Student: This site on the DUF1488 domain-containing protein from Variovorax mixes arginines and an aspartate with hydrophobic side chains. How can a nanobody satisfy both charged and greasy groups?

Target: MEYDRDSTRLSYHGWEIRSHLTSASFDGTVAAGAMLYFEEACQCHIISCRQFANAGDAIQAIETRASLWIDDRESHPRTSYVEPSLLS

Starting nanobody: QVQLQESGGGLVQPGGSLRLSCAASGFTRRILGMGWFRQAPGKEREFVAASDLVDGSTNYADSVKGRFTISTDNAKNTVYLQMNSLNSGDTAVYYCAAEPLSPSPFLVAGGYAYWGQGTQVTVSS

The predicted pose of the binder on its target:
Amino acid sequence: MEYDRDSTRLSYHGWEIRSHLTSASFDGTVAAGAMLYFEEACQCHIISCRQFANAGDAIQAIETRASLWIDDRESHPRTSYVEPSLLS
Amino acid sequence: QVQLQESGGGLVQPGGSLRLSCAASGFTRRILGMGWFRQAPGKEREFVAASDLVDGSTNYADSVKGRFTISTDNAKNTVYLQMNSLNSGDTAVYYCAAEPLSPSPFLVAGGYAYWGQGTQVTVSS
């Protein structure tokens, strides 16, 4: 089934969250990603950990993740991220 | 150092129950979600259950709906998987996974950046 909409734009605290579906999996579920723009420049690309039965839920979920990312960045602009690592 | 420690696996009869635990430690950023995956011999790792720690929602693979329940203890960064009405199709290594809040631009499988070592669950008569 084709969707008429496979991307969305949401304004959030001076950022633009541009969401999209990433792909349907084998069982027909979908996931989403988002490009986070500030001052016309893409600052980050995030993806959903979750699979959803429909596109609307996937988009809503990634918008929530994006807003959390933006809030964290604006509250900790100089905070370093510690890269994930495997146990050694 | 980030760690996920699983426990609670073992041998169980069909129709029986087990409860898996996964304790997370060493995270410097908020954990947004935790989940369970499993891998049977000769098969790809598959999704079992997830808990969204931001909104409290849960979701399950169709094969375990109604039989498995994911729950969390947010004070201890611990996730549980209660497995009821077990059958031979549930035999697998079960892995805990965690989604931290991350500024990384890189794609990861399913967005889970951290994985446990796995715990064996064996259902046999």

Tutor: All structures and outcomes here are computed, so each verdict reflects a predicted interface rather than an experiment. Initially, binder Asp52 forms salt bridges with target Arg50 and Arg65, binder Glu99 with target Arg65, and binder Arg29 with target Asp72. Binder Val54 and Leu101 rest on the target helix carrying Leu68 and Trp69.

Student: What do Asp52Leu and Ser102Arg do in the first trial?

Tutor: The variant underperforms the start in silico and cannot be placed reliably. Leucine cannot replace the CDR2 aspartate's salt bridges, a plausible cost. But Ser102 in CDR3, which has a backbone hydrogen bond to target Trp69, changes too.

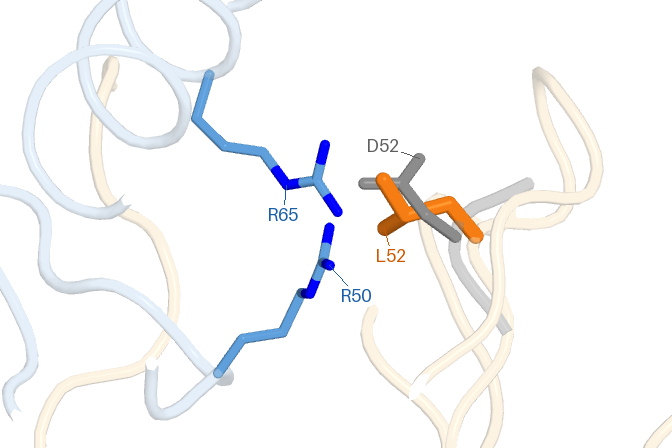
Asp52Leu beside target Arg50 and Arg65, with the old side chain gray, the new one orange and target residues blue. The close-ups each come from a single predicted structure, whose polar contacts are dashed; only those that persist from model to model count as bonds in the text.

Student: And Pro105Leu with Gly110Val?

Tutor: This also underperforms, with no dependable pose, so the start stays. The original CDR3 residues only graze target His45 and Ser48, respectively. Proline and glycine may matter more for loop shape.

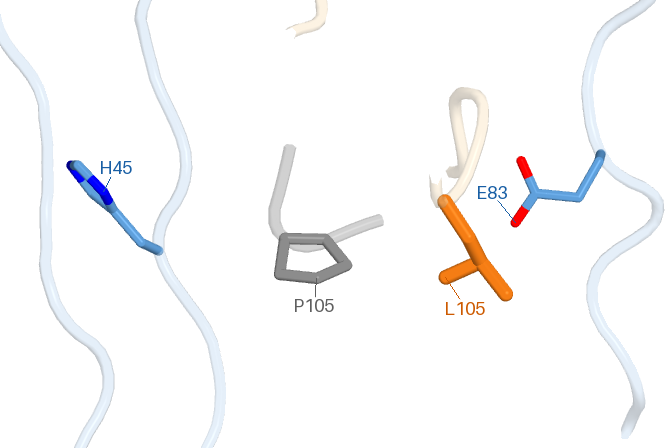
Pro105Leu near target His45 and Glu83.

Student: What about Ala109Leu and Ala113Asp?

Tutor: The pair outperforms the start in silico and becomes the best design so far. Neither CDR3 alanine has a steady contact, nor does Asp113. Leu109, however, packs against target Ile46, Ser48 and Arg65, and its backbone hydrogen-bonds to those of target Ile47 and Cys49. The pose shifts, adding backbone bonds from binder Pro105 to target His45 and binder Ser104 to target Trp69. Leucine may anchor the loop along the target strand, though neither mutation is tested alone.

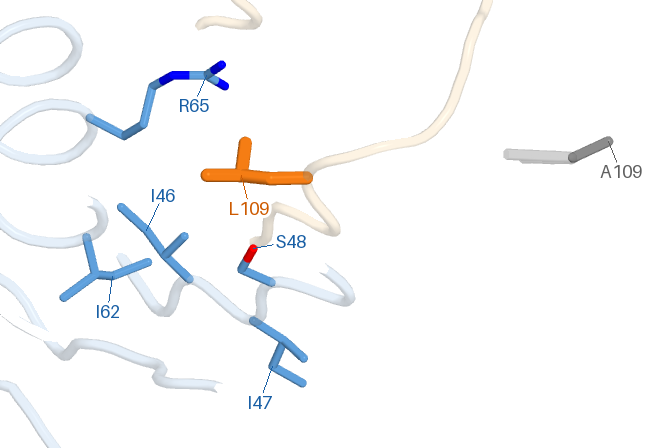
Ala109Leu among target Ile46, Ile47, Ser48, Ile62 and Arg65.

Student: How do Pro103Glu and Leu109Val fare?

Tutor: They underperform by a wide margin, leaving the placement uncertain. Pro103 only brushes target Trp69 and Asp72, but glutamate might repel that aspartate, and the shorter valine may not reach leucine's packing partners.

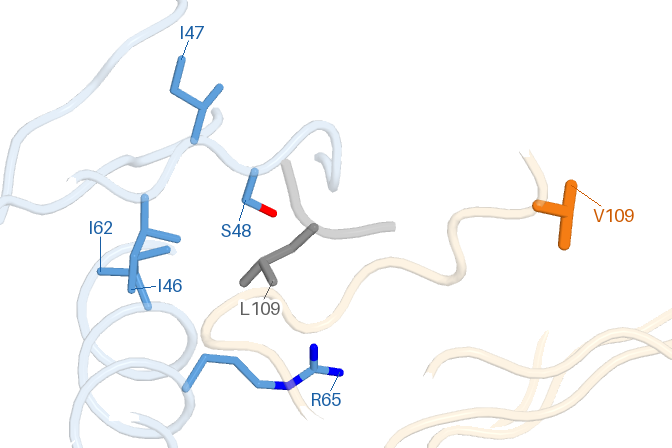
Leu109Val with target Ile46, Ser48 and Arg65.

Student: What happens with Leu101Asn and Asp113Val?

Tutor: That variant falls far behind, with no trustworthy pose. In the best design so far, Leu101 lies against target Leu68 and Asp72, while Asp113 has no lasting partner. Putting a polar amide into that packing is the likelier problem.

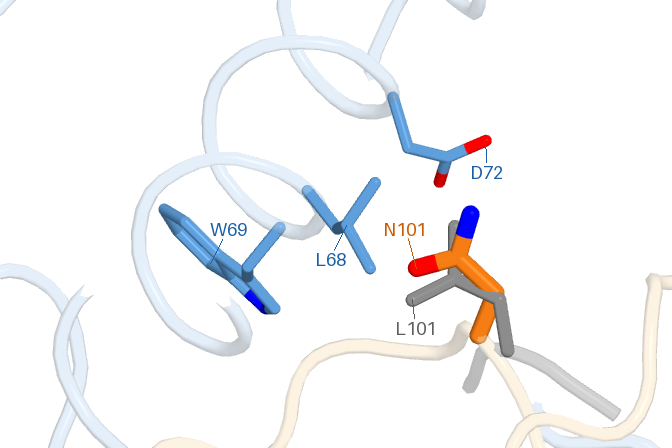
Leu101Asn facing target Leu68, Trp69 and Asp72.

Student: And Pro100Leu with Ser104Arg?

Tutor: Together they underperform. The pose moves, yet binder position 100 still lacks a steady contact and 104 keeps its backbone bond to target Trp69. The contacts don't explain the decline.

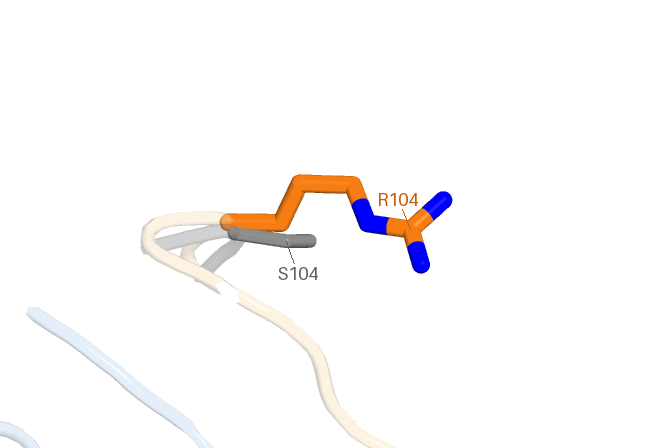
Ser104Arg, with no target residue near enough to draw.

Student: What comes of Pro100Phe and Leu107Phe?

Tutor: This trial underperforms too. Position 100 again finds no partner. Leu107 in CDR3 packs against target Cys44, Ile46 and Trp69, whereas phenylalanine meets target Ile46 and Arg65, keeping the backbone bonds to His45 and Ile47. The pose shifts and binder Leu109 loses target Ile46, so the ring may fit poorly.

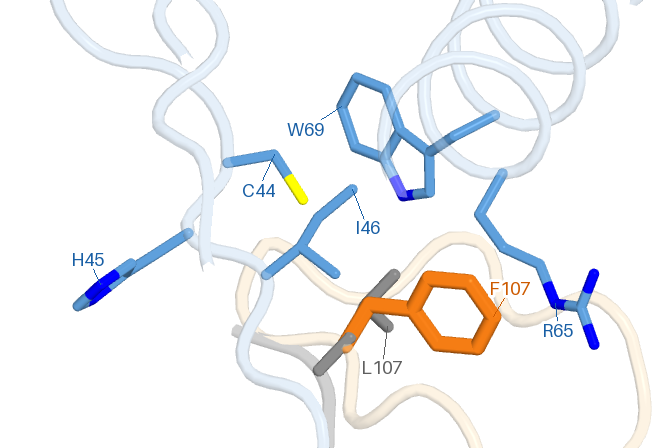
Leu107Phe amid target Cys44, His45, Ile46, Arg65 and Trp69.

Student: How about Leu101Tyr and Leu109Asn?

Tutor: They underperform heavily, and no clear pose emerges. One leucine sits on the target helix and the other between strand and helix. Extra bulk at 101, polarity at 109, or both could spoil that packing.

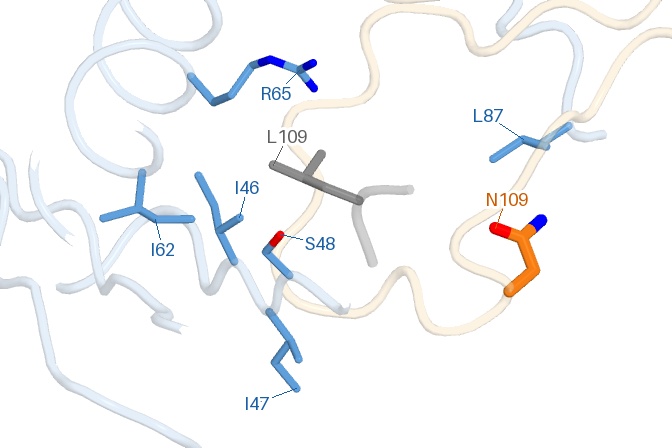
Leu109Asn near target Ile46, Ile47, Ile62 and Arg65.

Student: And Arg29His with Val108Met?

Tutor: The variant greatly underperforms, without a settled placement. Arg29 in CDR1 forms a salt bridge with target Asp72, which a shorter, mostly neutral histidine would struggle to keep. Val108 only skims target Ile47 and Cys49, but methionine there may contribute.

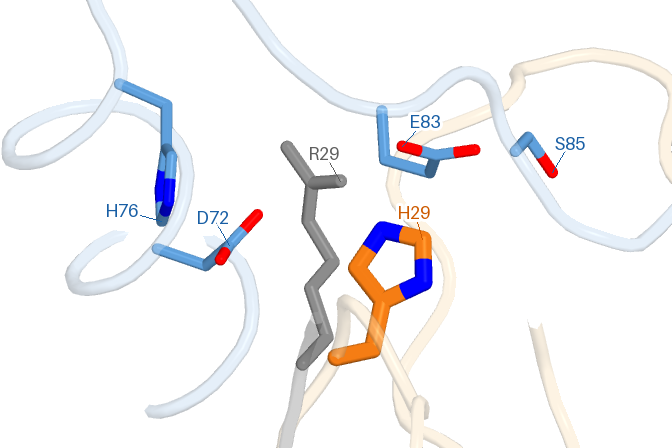
Arg29His with target Asp72, His76, Glu83 and Ser85.

Student: What do Ser104Ile and Leu109Val give?

Tutor: A large drop in silico, with the pose unresolved. Ser104 supplies a backbone bond to target Trp69, and Leu109 packs between strand and helix. Both variants carrying Val109 fare badly, which suggests that a short, beta-branched side chain doesn't suit that spot.

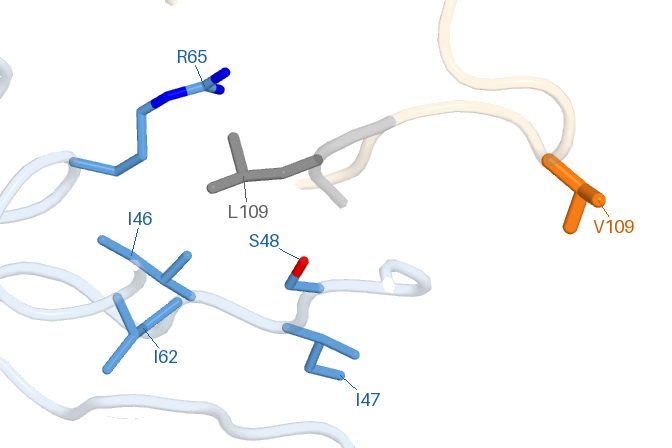
Leu109Val beside target Ile46, Ile47, Ser48, Ile62 and Arg65.

Student: What about Asn59Asp and Ser104Gly?

Tutor: These outperform the best design so far, and both carry forward. Position 59 in CDR2 has no steady contact before or after, and Gly104 keeps the bond to target Trp69. Binder Leu107 trades target Cys44 for Arg65, binder Leu109 trades target Ile46 for Arg50, and binder Val108 gains target Cys49. Glycine may let the loop settle, or aspartate may complement the target's arginines from a distance.

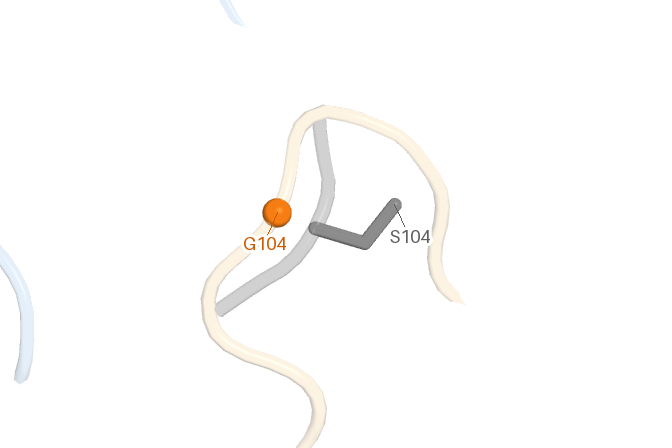
Ser104Gly, with no target residue within drawing range.

Student: And Val54Tyr with Asp59Phe?

Tutor: They underperform severely, and the binder adopts a different pose. Val54's packing against target Leu68 disappears with tyrosine, while Phe59 reaches target Ile47. A new hydrophobic contact need not compensate for a rearranged interface.

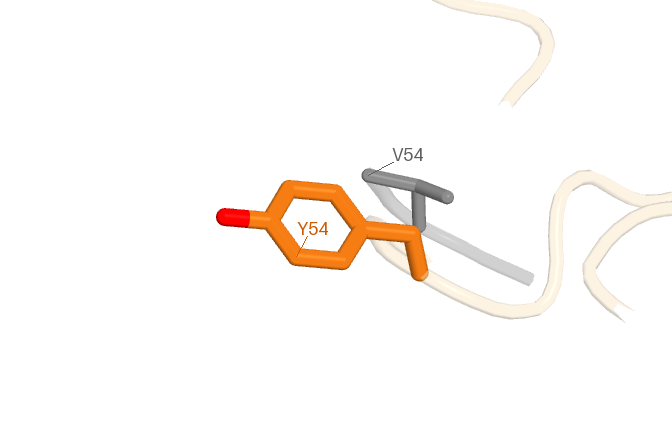
Val54Tyr, with no target residue close enough to show.

Student: How do Gly104Met and Leu109Tyr compare?

Tutor: They roughly tie with the best design so far and are not kept. Met104 retains the backbone bond to target Trp69. Tyr109 preserves leucine's contacts, adding packing against target Phe52 and a hydrogen bond to target Arg50. Binder Leu107 loses target Arg65 and binder Val108 loses target Cys49, perhaps offsetting the gains.

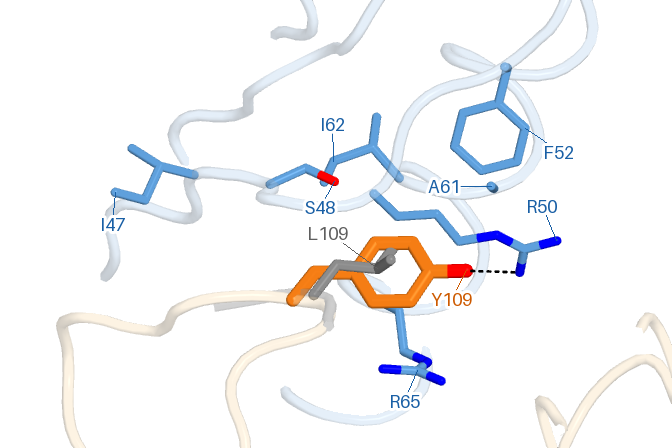
Leu109Tyr among target Ile47, Arg50, Phe52, Ile62 and Arg65.

Student: What about Val54Ile and Ser102Gly?

Tutor: That pair underperforms. Ile54 still meets target Leu68, Gly102 keeps the backbone bond to target Trp69, and binder Pro103 gains target Tyr81. These contacts offer no clear reason.

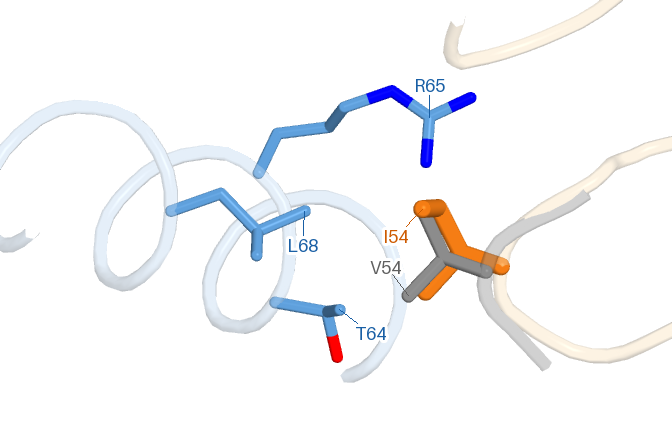
Val54Ile near target Thr64, Arg65 and Leu68.

Student: And Phe106Ile with Gly111Glu?

Tutor: This variant outperforms in silico and becomes the best design so far. In CDR3, Phe106 packs against target His45 and Ile47, which isoleucine merely grazes, and neither residue at 111 has a steady contact. As the pose shifts, binder Arg30, Val54 and Leu109 gain target Leu68, Arg65 and Ile46, respectively, while binder Leu32, Glu99 and Leu107 lose target Arg65. The benefit may come from this repositioning.

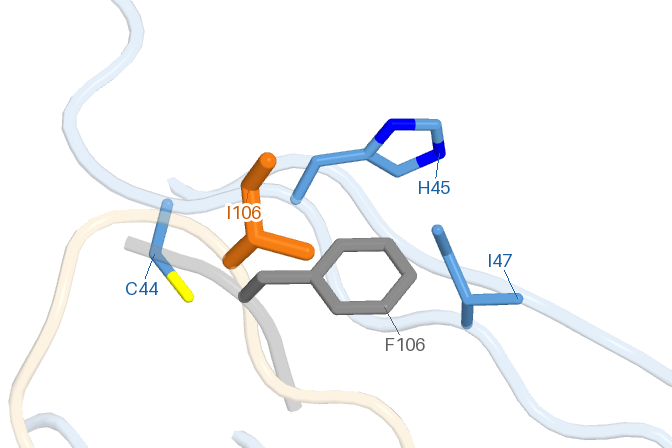
Phe106Ile beside target Cys44, His45 and Ile47.

Student: What happens with Pro103Val and Leu107Ala?

Tutor: The design underperforms sharply. Position 103 remains a glancing contact. Ala107 keeps the backbone bonds to target His45 and Ile47 but loses leucine's packing against target Ile46 and Trp69. The pose moves, and binder Asp55 loses its salt bridge to target Arg50. Backbone pairing alone appears insufficient.

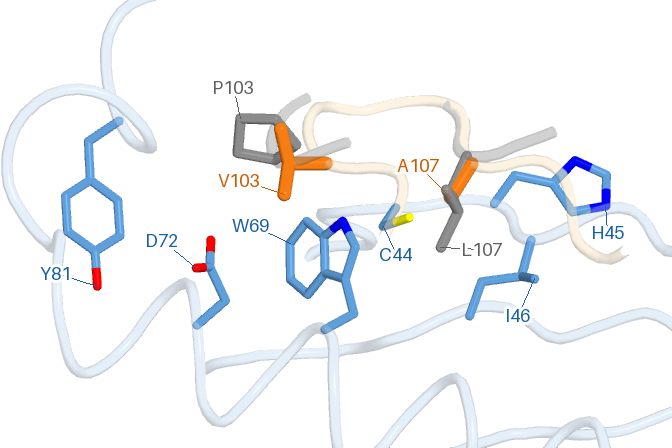
Leu107Ala and Pro103Val with target His45, Ile46, Trp69 and Asp72.

Student: And Leu32Ile with Leu101Ile?

Tutor: They come out about level and are not adopted. Position 32 in CDR1 still only brushes target Leu68. Ile101 keeps target Trp69 and Asp72 and adds Leu68, so a similar hydrophobic side chain seems tolerated.

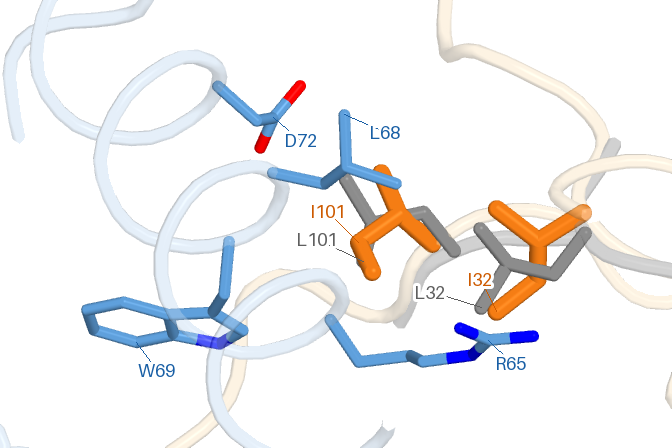
Leu101Ile and Leu32Ile near target Arg65, Leu68, Trp69 and Asp72.

Student: Which design is best overall?

Tutor: The one carrying Asn59Asp, Ser104Gly, Phe106Ile, Ala109Leu, Gly111Glu and Ala113Asp. It far outperforms the start in silico, with a confidently predicted interface.

Final nanobody: QVQLQESGGGLVQPGGSLRLSCAASGFTRRILGMGWFRQAPGKEREFVAASDLVDGSTDYADSVKGRFTISTDNAKNTVYLQMNSLNSGDTAVYYCAAEPLSPGPILVLGEYDYWGQGTQVTVSS

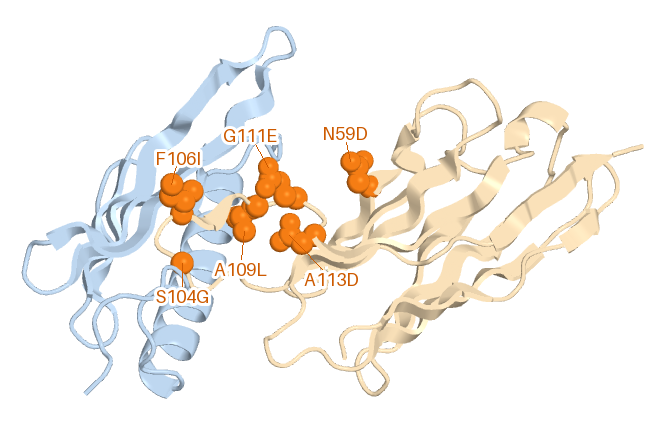
The final complex, with the target pale blue, the binder pale orange and side chains that differ from the start as orange spheres.

Student: So what does this target want from a binder?

Tutor: The predictions favor a CDR3 whose backbone, at 105, 107 and 109, pairs with the target strand at His45 and Ile47. They favor leucine at binder 107, against target Ile46 and Trp69, and a sizable side chain at binder 109, leucine or perhaps tyrosine. Along the target helix, they favor binder Val54, leucine or isoleucine at 101, and backbone bonds from 102 and 104 to target Trp69. Charges are complementary, with binder Asp52 and Asp55 facing target Arg50 and Arg65, and binder Arg29 facing target Asp72.

Because the mutations come in pairs, individual blame remains an inference. Still, the predictions argue against removing binder Arg29 or Asp52, and against alanine or phenylalanine at 107, valine or asparagine at 109, asparagine or tyrosine at 101, and tyrosine at 54.